# Binder design against a RelE/ParE family toxin

The target was a type II toxin-antitoxin system RelE/ParE family toxin from the Rhizobium/Agrobacterium group.

Target sequence: MKLRISPAAAAYIRAERAYLARLDKRAAASMIQQMRRTMEMLLQFPDAGKALEMPAGARRFSTAPYVLDYDVTDGILEILIIRHARQLDPNMVCDVEDSFEDD

Starting minibinder: SFLKKIMPELLEILKKYNKELYKSFKNLMEFIEENPDFTEKTFVRAFKSFLKKHPDLIPIEILEDFKKNNPDNHPVTKKLLKELEKVLKKKQ

Structure prediction before any mutation:
């Protein structure tokens, strides 16, 4: 399976790295490692994210403080959008559930 | 938590049957320890995804060892056993 990072997701990572590096270079490096480890995990376990209704086939994975939307098509895992979880409604990041489900 | 309780036993079972599978799940467990937002539901989804992709990596014997090491009813373990049985039925 191949990894692809959308222009929007790549721009987010660059901006976040630059922002964090002005505050603490170790924080910037930690964020880059976090993103790399998350994408490596998703390549091995592409169904780990919660399935989204729109767009069809997209999934969402949370790794605080970030949320990644991605899809898998024709053997390519593409990171579509990355955003800070603070920008999301707490109900949209629903980690408290009463049962296990198939996606 | 549940994952801390069964993780050593699960990894030993996987190591016994398949080194590649063991390495993949060891990496997943390390990721879980580093990411506090990772939930048991997310683990079950990841496990199901892996089993679908790699049905040839799972010997039927692993199902029986898994049942022996978890005779009691944790919801995550029940779901894992159900997913193993689905994959093994298709493999026959």
């Amino acid at each position: 399976m191949k990894l692809r990072i959308s222009p929007a997701a790549a721009a987010y990572i660059r901006a976040e790295r630059a922002y964090l590096a002005r505050l603490d270079k170790r924080a910037a490096a930690s964020m880059i490692q976090q993103m790399r480890r998350t994408m490596e995990m998703l390549l091995q376990f592409p169904d780990a994210g919660k399935a989204l209704e729109m767009p069809a086939g997209a999934r969402r994975f949370s790794t605080a403080p970030y949320v990644l939307d991605y899809d898998v098509t024709d053997g390519i895992l593409e990171i579509l959008i990355i955003r800070h979880a603070r920008q999301l409604d707490p109900n949209m990041v629903c980690d408290v559930e009463d049962s296990f489900e198939d996606d | 938590s549940f994952l801390k309780k069964i993780m050593p036993e699960l990894l030993e079972i996987l190591k016994k049957y398949n080194k590649e599978l063991y390495k993949s799940f060891k990496n997943l467990m390390e990721f879980i320890e580093e990411n506090p937002d990772f939930t048991e539901k997310t683990f079950v989804r990841a496990f199901k995804s892996f089993l679908k992709k790699h049905p040839d990596l799972i010997p039927i014997e692993i199902l029986e060892d898994f049942k022996k090491n978890n005779p009691d009813n944790h919801p995550v373990t029940k779901k894992l056993l159900k997913e193993l049985e689905k994959v093994l039925k298709k493999k026959q």

All structures and effects on binding described here were computed, not measured.

## Binder helices 5 and 2

With E83W, predicted binding weakened. The starting design had no reliable placement on the target, and a tryptophan in binder helix 5 did not supply one, so no contacts could explain the drop. The start remained the running best.

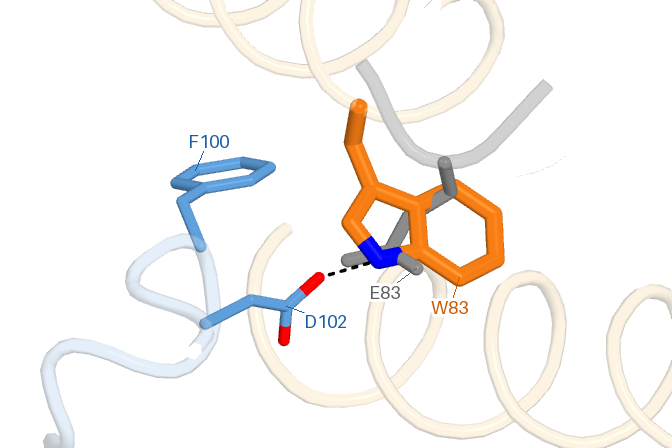
E83W near target F100 and D102, with the old side chain gray, the new one orange and target residues blue. In every panel, a dashed line is a polar contact in that particular model; only those that persist from model to model count as bonds in the text.

Under the F31Y variant, interaction with the target was predicted to be favoured, and the binder now settled into a defined position. Y31, in helix 2, packed against target R37, T38, M41 and F61 and hydrogen-bonded to T38. Tyrosine keeps the aromatic ring and adds a hydroxyl, which probably suited this partly greasy, partly polar patch. This became the running best.

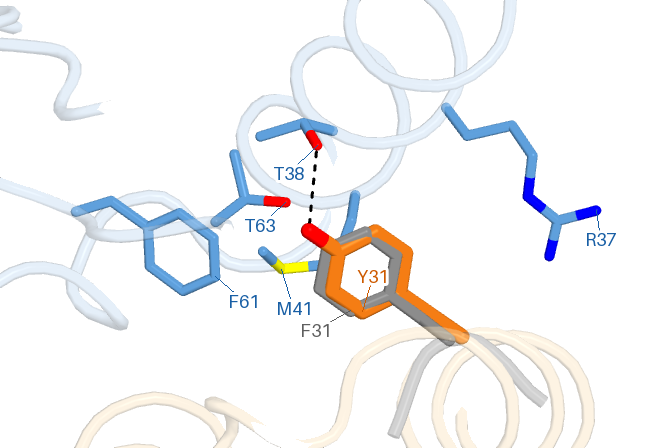
F31Y with target R37, T38, M41, F61 and T63.

## Binder helix 3 and the target's A48–K50 stretch

The R45G form of the binder was modelled to grip the target about as tightly, and was not kept. Binder R45 had lain along target A48, G49 and K50, hydrogen-bonding to the backbone of the first two, but close to the like charge of target R59. Glycine only grazed target D47 and A48. Binder S49 gained a hydrogen bond to target D47, while binder F25, L28 and D37 each lost an interaction. Relief from repulsion may have offset the losses.

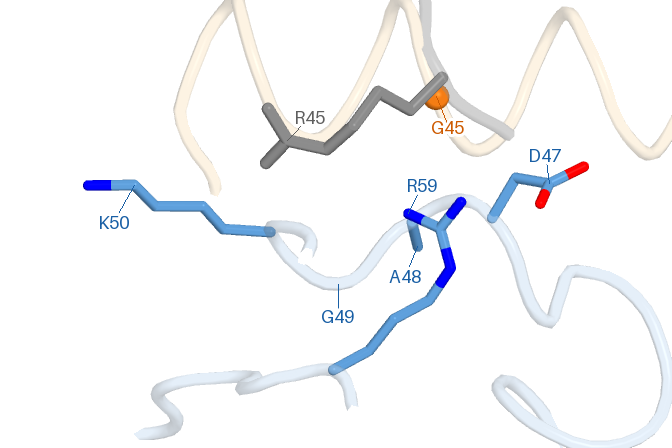
R45G with target D47 to K50 and R59.

For R45W, the computed effect on binding was strongly unfavorable. The arginine's backbone hydrogen bonds went, along with any dependable placement. Since glycine had been tolerated, the likelier problem was fitting a bulky, rigid ring here.

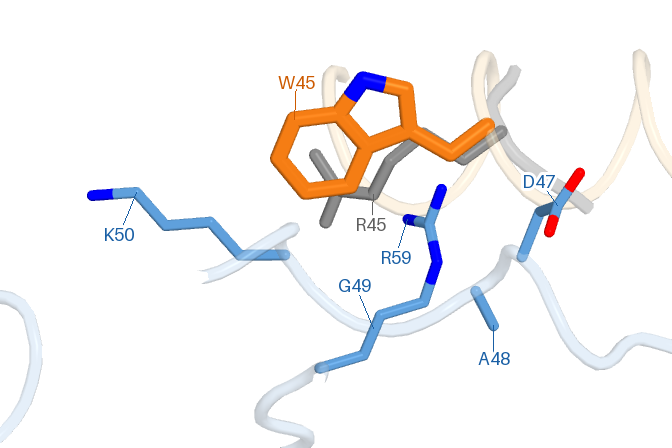
R45W with target D47 to K50 and R59.

## Around the target's M41 and F45, and its tail

With L28N+E34Y+K82R, predicted binding weakened sharply and the binder no longer docked convincingly. In helix 2, L28 had packed on target M41 and F45, and E34 had formed a salt bridge with target R37. K82, in helix 5, had only brushed target D102. Losing a hydrophobic contact and a charge pair together could account for the result, though neither loss was isolated.

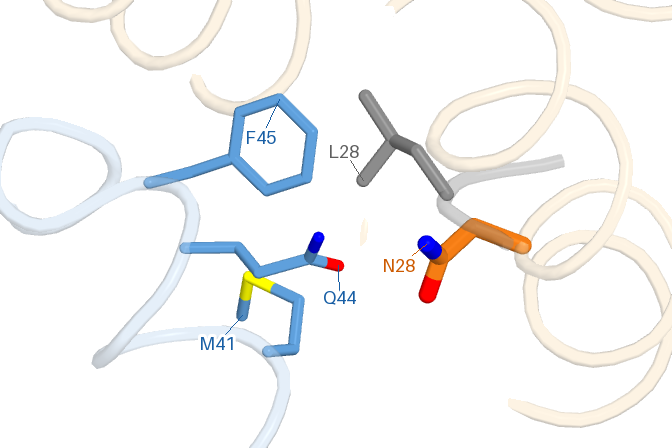
L28N, laid onto the earlier design's pose, with target M41, Q44 and F45.

Under F25I, the interaction was predicted to be disfavoured. Binder F25, in helix 2, had rested on target F45, and with isoleucine the placement became uncertain. The R45G variant had lost that contact harmlessly, so the branched side chain may instead have disturbed the binder's own packing.

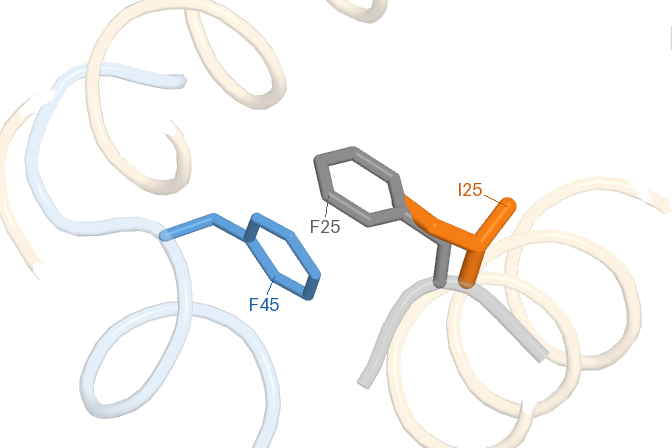
F25I with target F45.

The K82R form was expected to hold the target about as tightly. The lysine's faint touch on target D102 gave way to no lasting contact, while binder K41 picked up target S99. This charge-preserving swap seemed peripheral and was not carried forward.

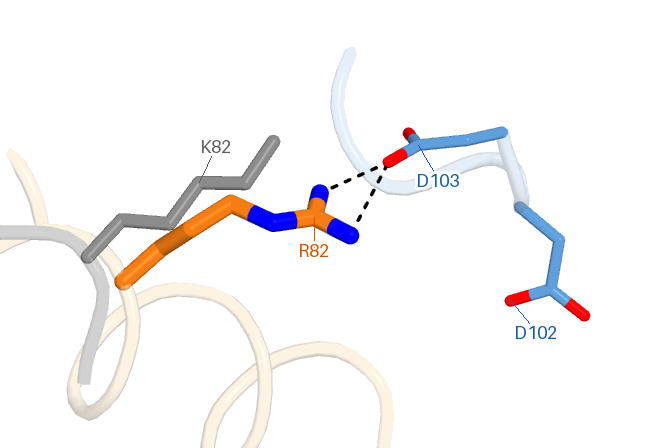
K82R with target D102 and D103.

For L28M, the modelled effect on binding was unfavorable. Leucine had reached both target M41 and F45, whereas methionine reached only F45, and new packing of binder A46 on target A48 did not compensate. Leucine's compact, branched shape probably fitted better than a flexible chain.

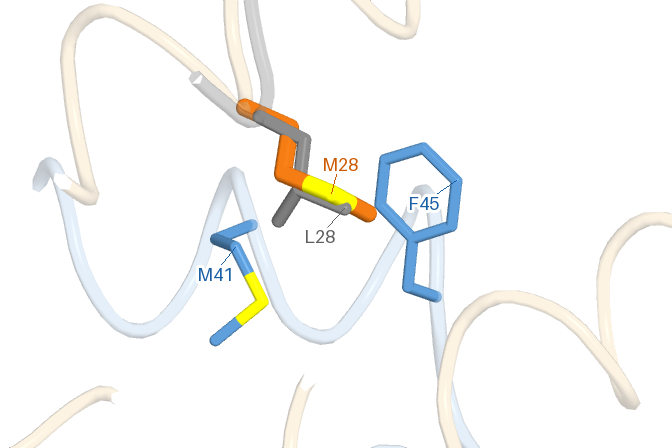
L28M with target M41 and F45.

With L28E+R45L, computed binding fell steeply and no clear docking remained. One swap put a charge where binder L28 had met the hydrophobic target M41 and F45. The other removed the hydrogen bonds from binder R45 to the target backbone. Either could have contributed.

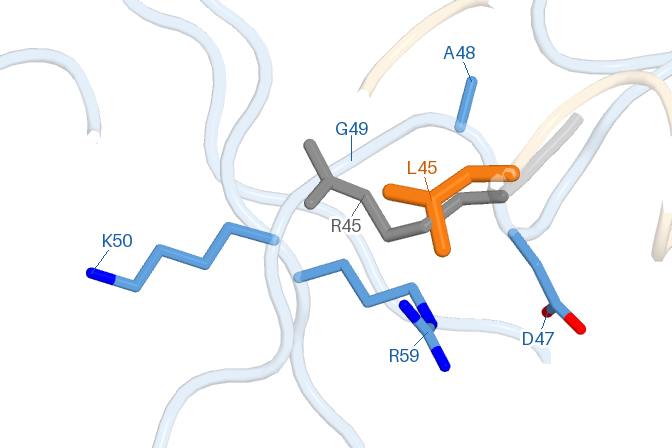
R45L, laid onto the earlier design's pose, with target D47 to K50 and R59.

Under S24Q, the predicted interaction was essentially unaffected. Serine and glutamine alike only skimmed target Q44 and F45, suggesting that this helix 2 position lay at the rim. Binder A46 gained packing on target A48, but the swap was not kept.

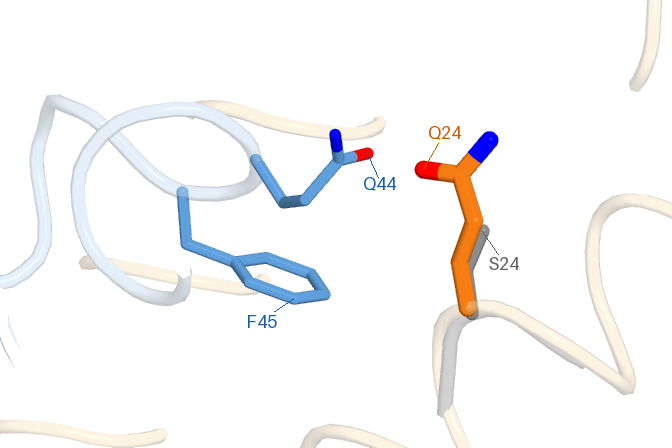
S24Q with target Q44 and F45.

The F25I+Y31M+S49R form was predicted to grip far less tightly, and had no trustworthy placement. Binder F25 had packed on target F45, binder S49 on target D47, and binder Y31 had filled the patch around target T38. Methionine offers neither ring nor hydroxyl, but F25I had already abolished clear docking alone, so the blame could not be pinned on position 31. The F31Y design remained the running best.

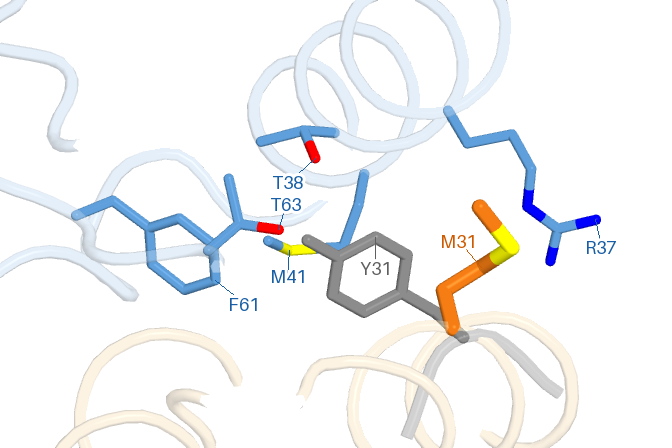
Y31M, laid onto the earlier design's pose, with target R37, T38, M41, F61 and T63.

## The target's F61–A64 segment

For D37S+T42Q, the predicted effect on binding was strongly favorable, making this the running best. In the loop before binder helix 3, S37 kept the aspartate's packing and backbone hydrogen bond with target A64. Within that helix, T42 had packed on target A48 and F61. Q42 kept F61, traded A48 for target D95, and hydrogen-bonded to both D95 and the backbone of target S62.

Elsewhere, binder Y31 gained a hydrogen bond to target T63, binder K79 paired with target D103, and binder R45 no longer sat near target R59. Glutamine's longer reach to the exposed strand backbone was a plausible cause, but the two swaps were never tested apart.

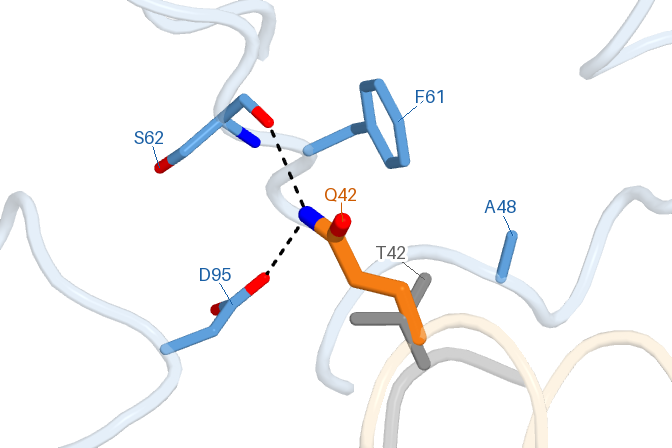
T42Q with target A48, F61, S62 and D95.

## Target F45, D47 and their neighbours

With F50L, modelled binding improved, giving a new running best. Both side chains packed on target F45 from binder helix 3. Binder S49 gained a hydrogen bond to target D47, but binder F25, Y31 and V44 lost their links to target F45, T63 and F100, respectively. The contacts did not clearly explain the gain.

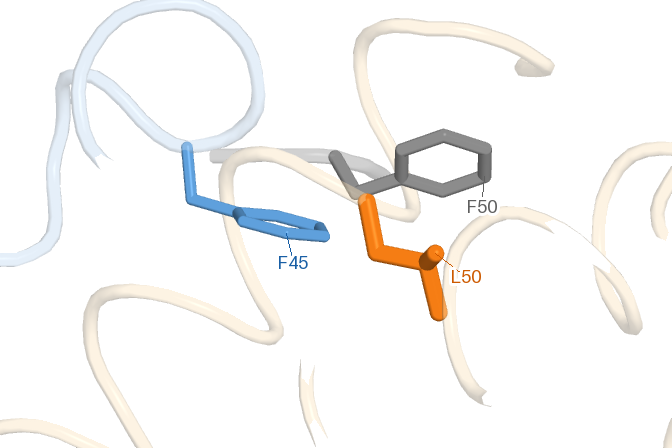
F50L with target F45.

Under N27F, the computed interaction was about unchanged, and the swap was dropped. Binder N27, in helix 2, had hydrogen-bonded to target Q44, whereas phenylalanine spread over target R37, E40, M41, Q44 and F45. Binder K41 and V44 also gained contacts with the target's tail. Covering charged residues with a ring and giving up the hydrogen bond may have cancelled the extra packing.

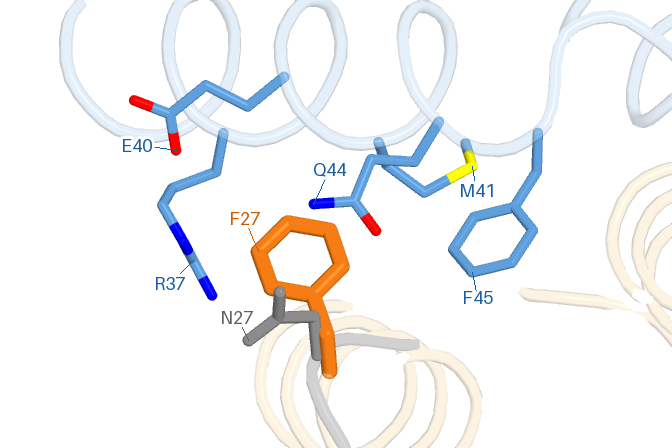
N27F with target R37, E40, M41, Q44 and F45.

The E34Q+K48R+S49P form was expected to grip less tightly. Binder Q34 replaced the salt bridge to target R37 with a hydrogen bond and packing, and binder R48 lost the lysine's slight touch on target D47. Binder S49 had packed on target F45 and D47 and hydrogen-bonded to the side chain and backbone of D47. Proline, which cannot donate hydrogen bonds and strains helices, kept only the D47 packing. The salt bridge from binder K52 to D47 also vanished. These weakened polar links probably mattered, though no swap was tested alone.

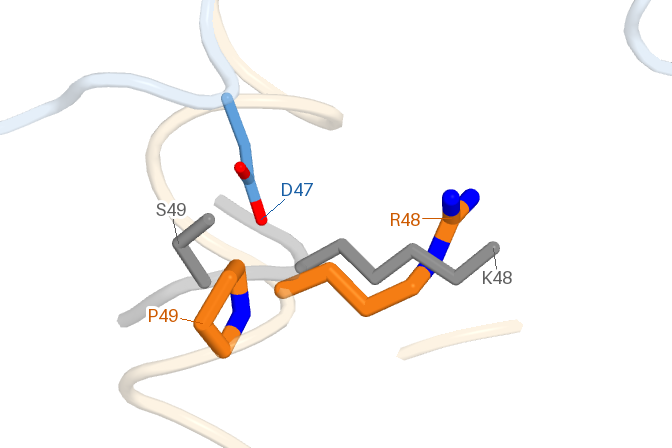
S49P and K48R with target D47, the old binder laid onto the new pose.

For R45G+L50F+N69T, the predicted effect on binding was favorable, and all three swaps were kept. Binder G45 gave up the arginine's contacts along target A48 to K50 and barely reached D47 and A48. Restored binder F50 packed on target F45 as leucine had, and position 69, in helix 4, made no steady contact before or after. Binder A46 gained packing on target A48, while binder N27 lost its bond to target Q44. R45G had earlier been neutral and L50F reversed a gain, so the benefit may have depended on context. The contacts left it unexplained.

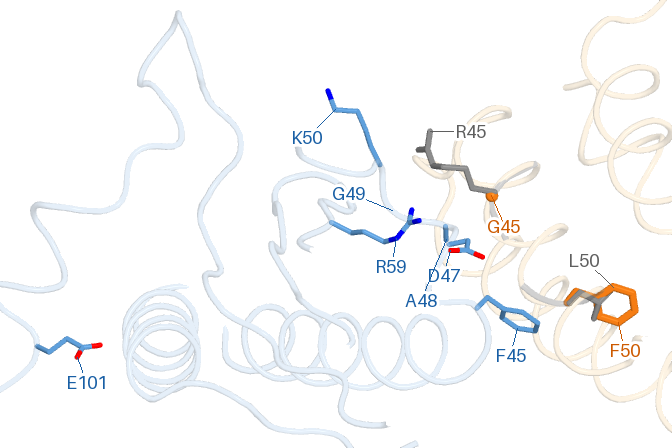
R45G and L50F with target F45, D47 to K50, R59 and E101.

## The interface as a whole

That last variant was the best overall. It carried F31Y, D37S, T42Q, R45G and N69T, had a confidently modelled interface, and was predicted to bind far better than the start.

Final sequence: SFLKKIMPELLEILKKYNKELYKSFKNLMEYIEENPSFTEKQFVGAFKSFLKKHPDLIPIEILEDFKKTNPDNHPVTKKLLKELEKVLKKKQ

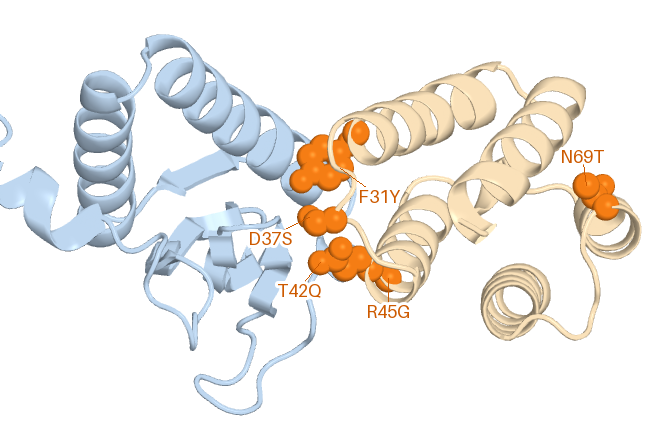
The final complex, with the target pale blue, the binder pale orange and side chains that differ from the start as orange spheres.

The predictions favored a tyrosine at binder position 31, set among target R37, T38, M41 and F61 and hydrogen-bonded to T38. They also favored hydrophobic cover for two target rings: binder L28, A46 and either phenylalanine or leucine at 50 around target F45, and binder F38 and Q42 against target F61.

Around that core, the favored design used binder Q42 and S37 to hydrogen-bond to the target backbone at S62 and A64. An acid at binder 34 paired with target R37, while a small hydrogen-bond donor at binder 49 and a base at 52 met target D47. Binder 45 accepted glycine or arginine.

The predictions argued against tryptophan at binder 45, isoleucine at 25 and methionine at 28. Polar residues at 28 and proline or arginine at 49 were also suspect, though seen only in combined swaps. Changes at binder 24, 27 and 82 brought no predicted benefit, even where they added contacts.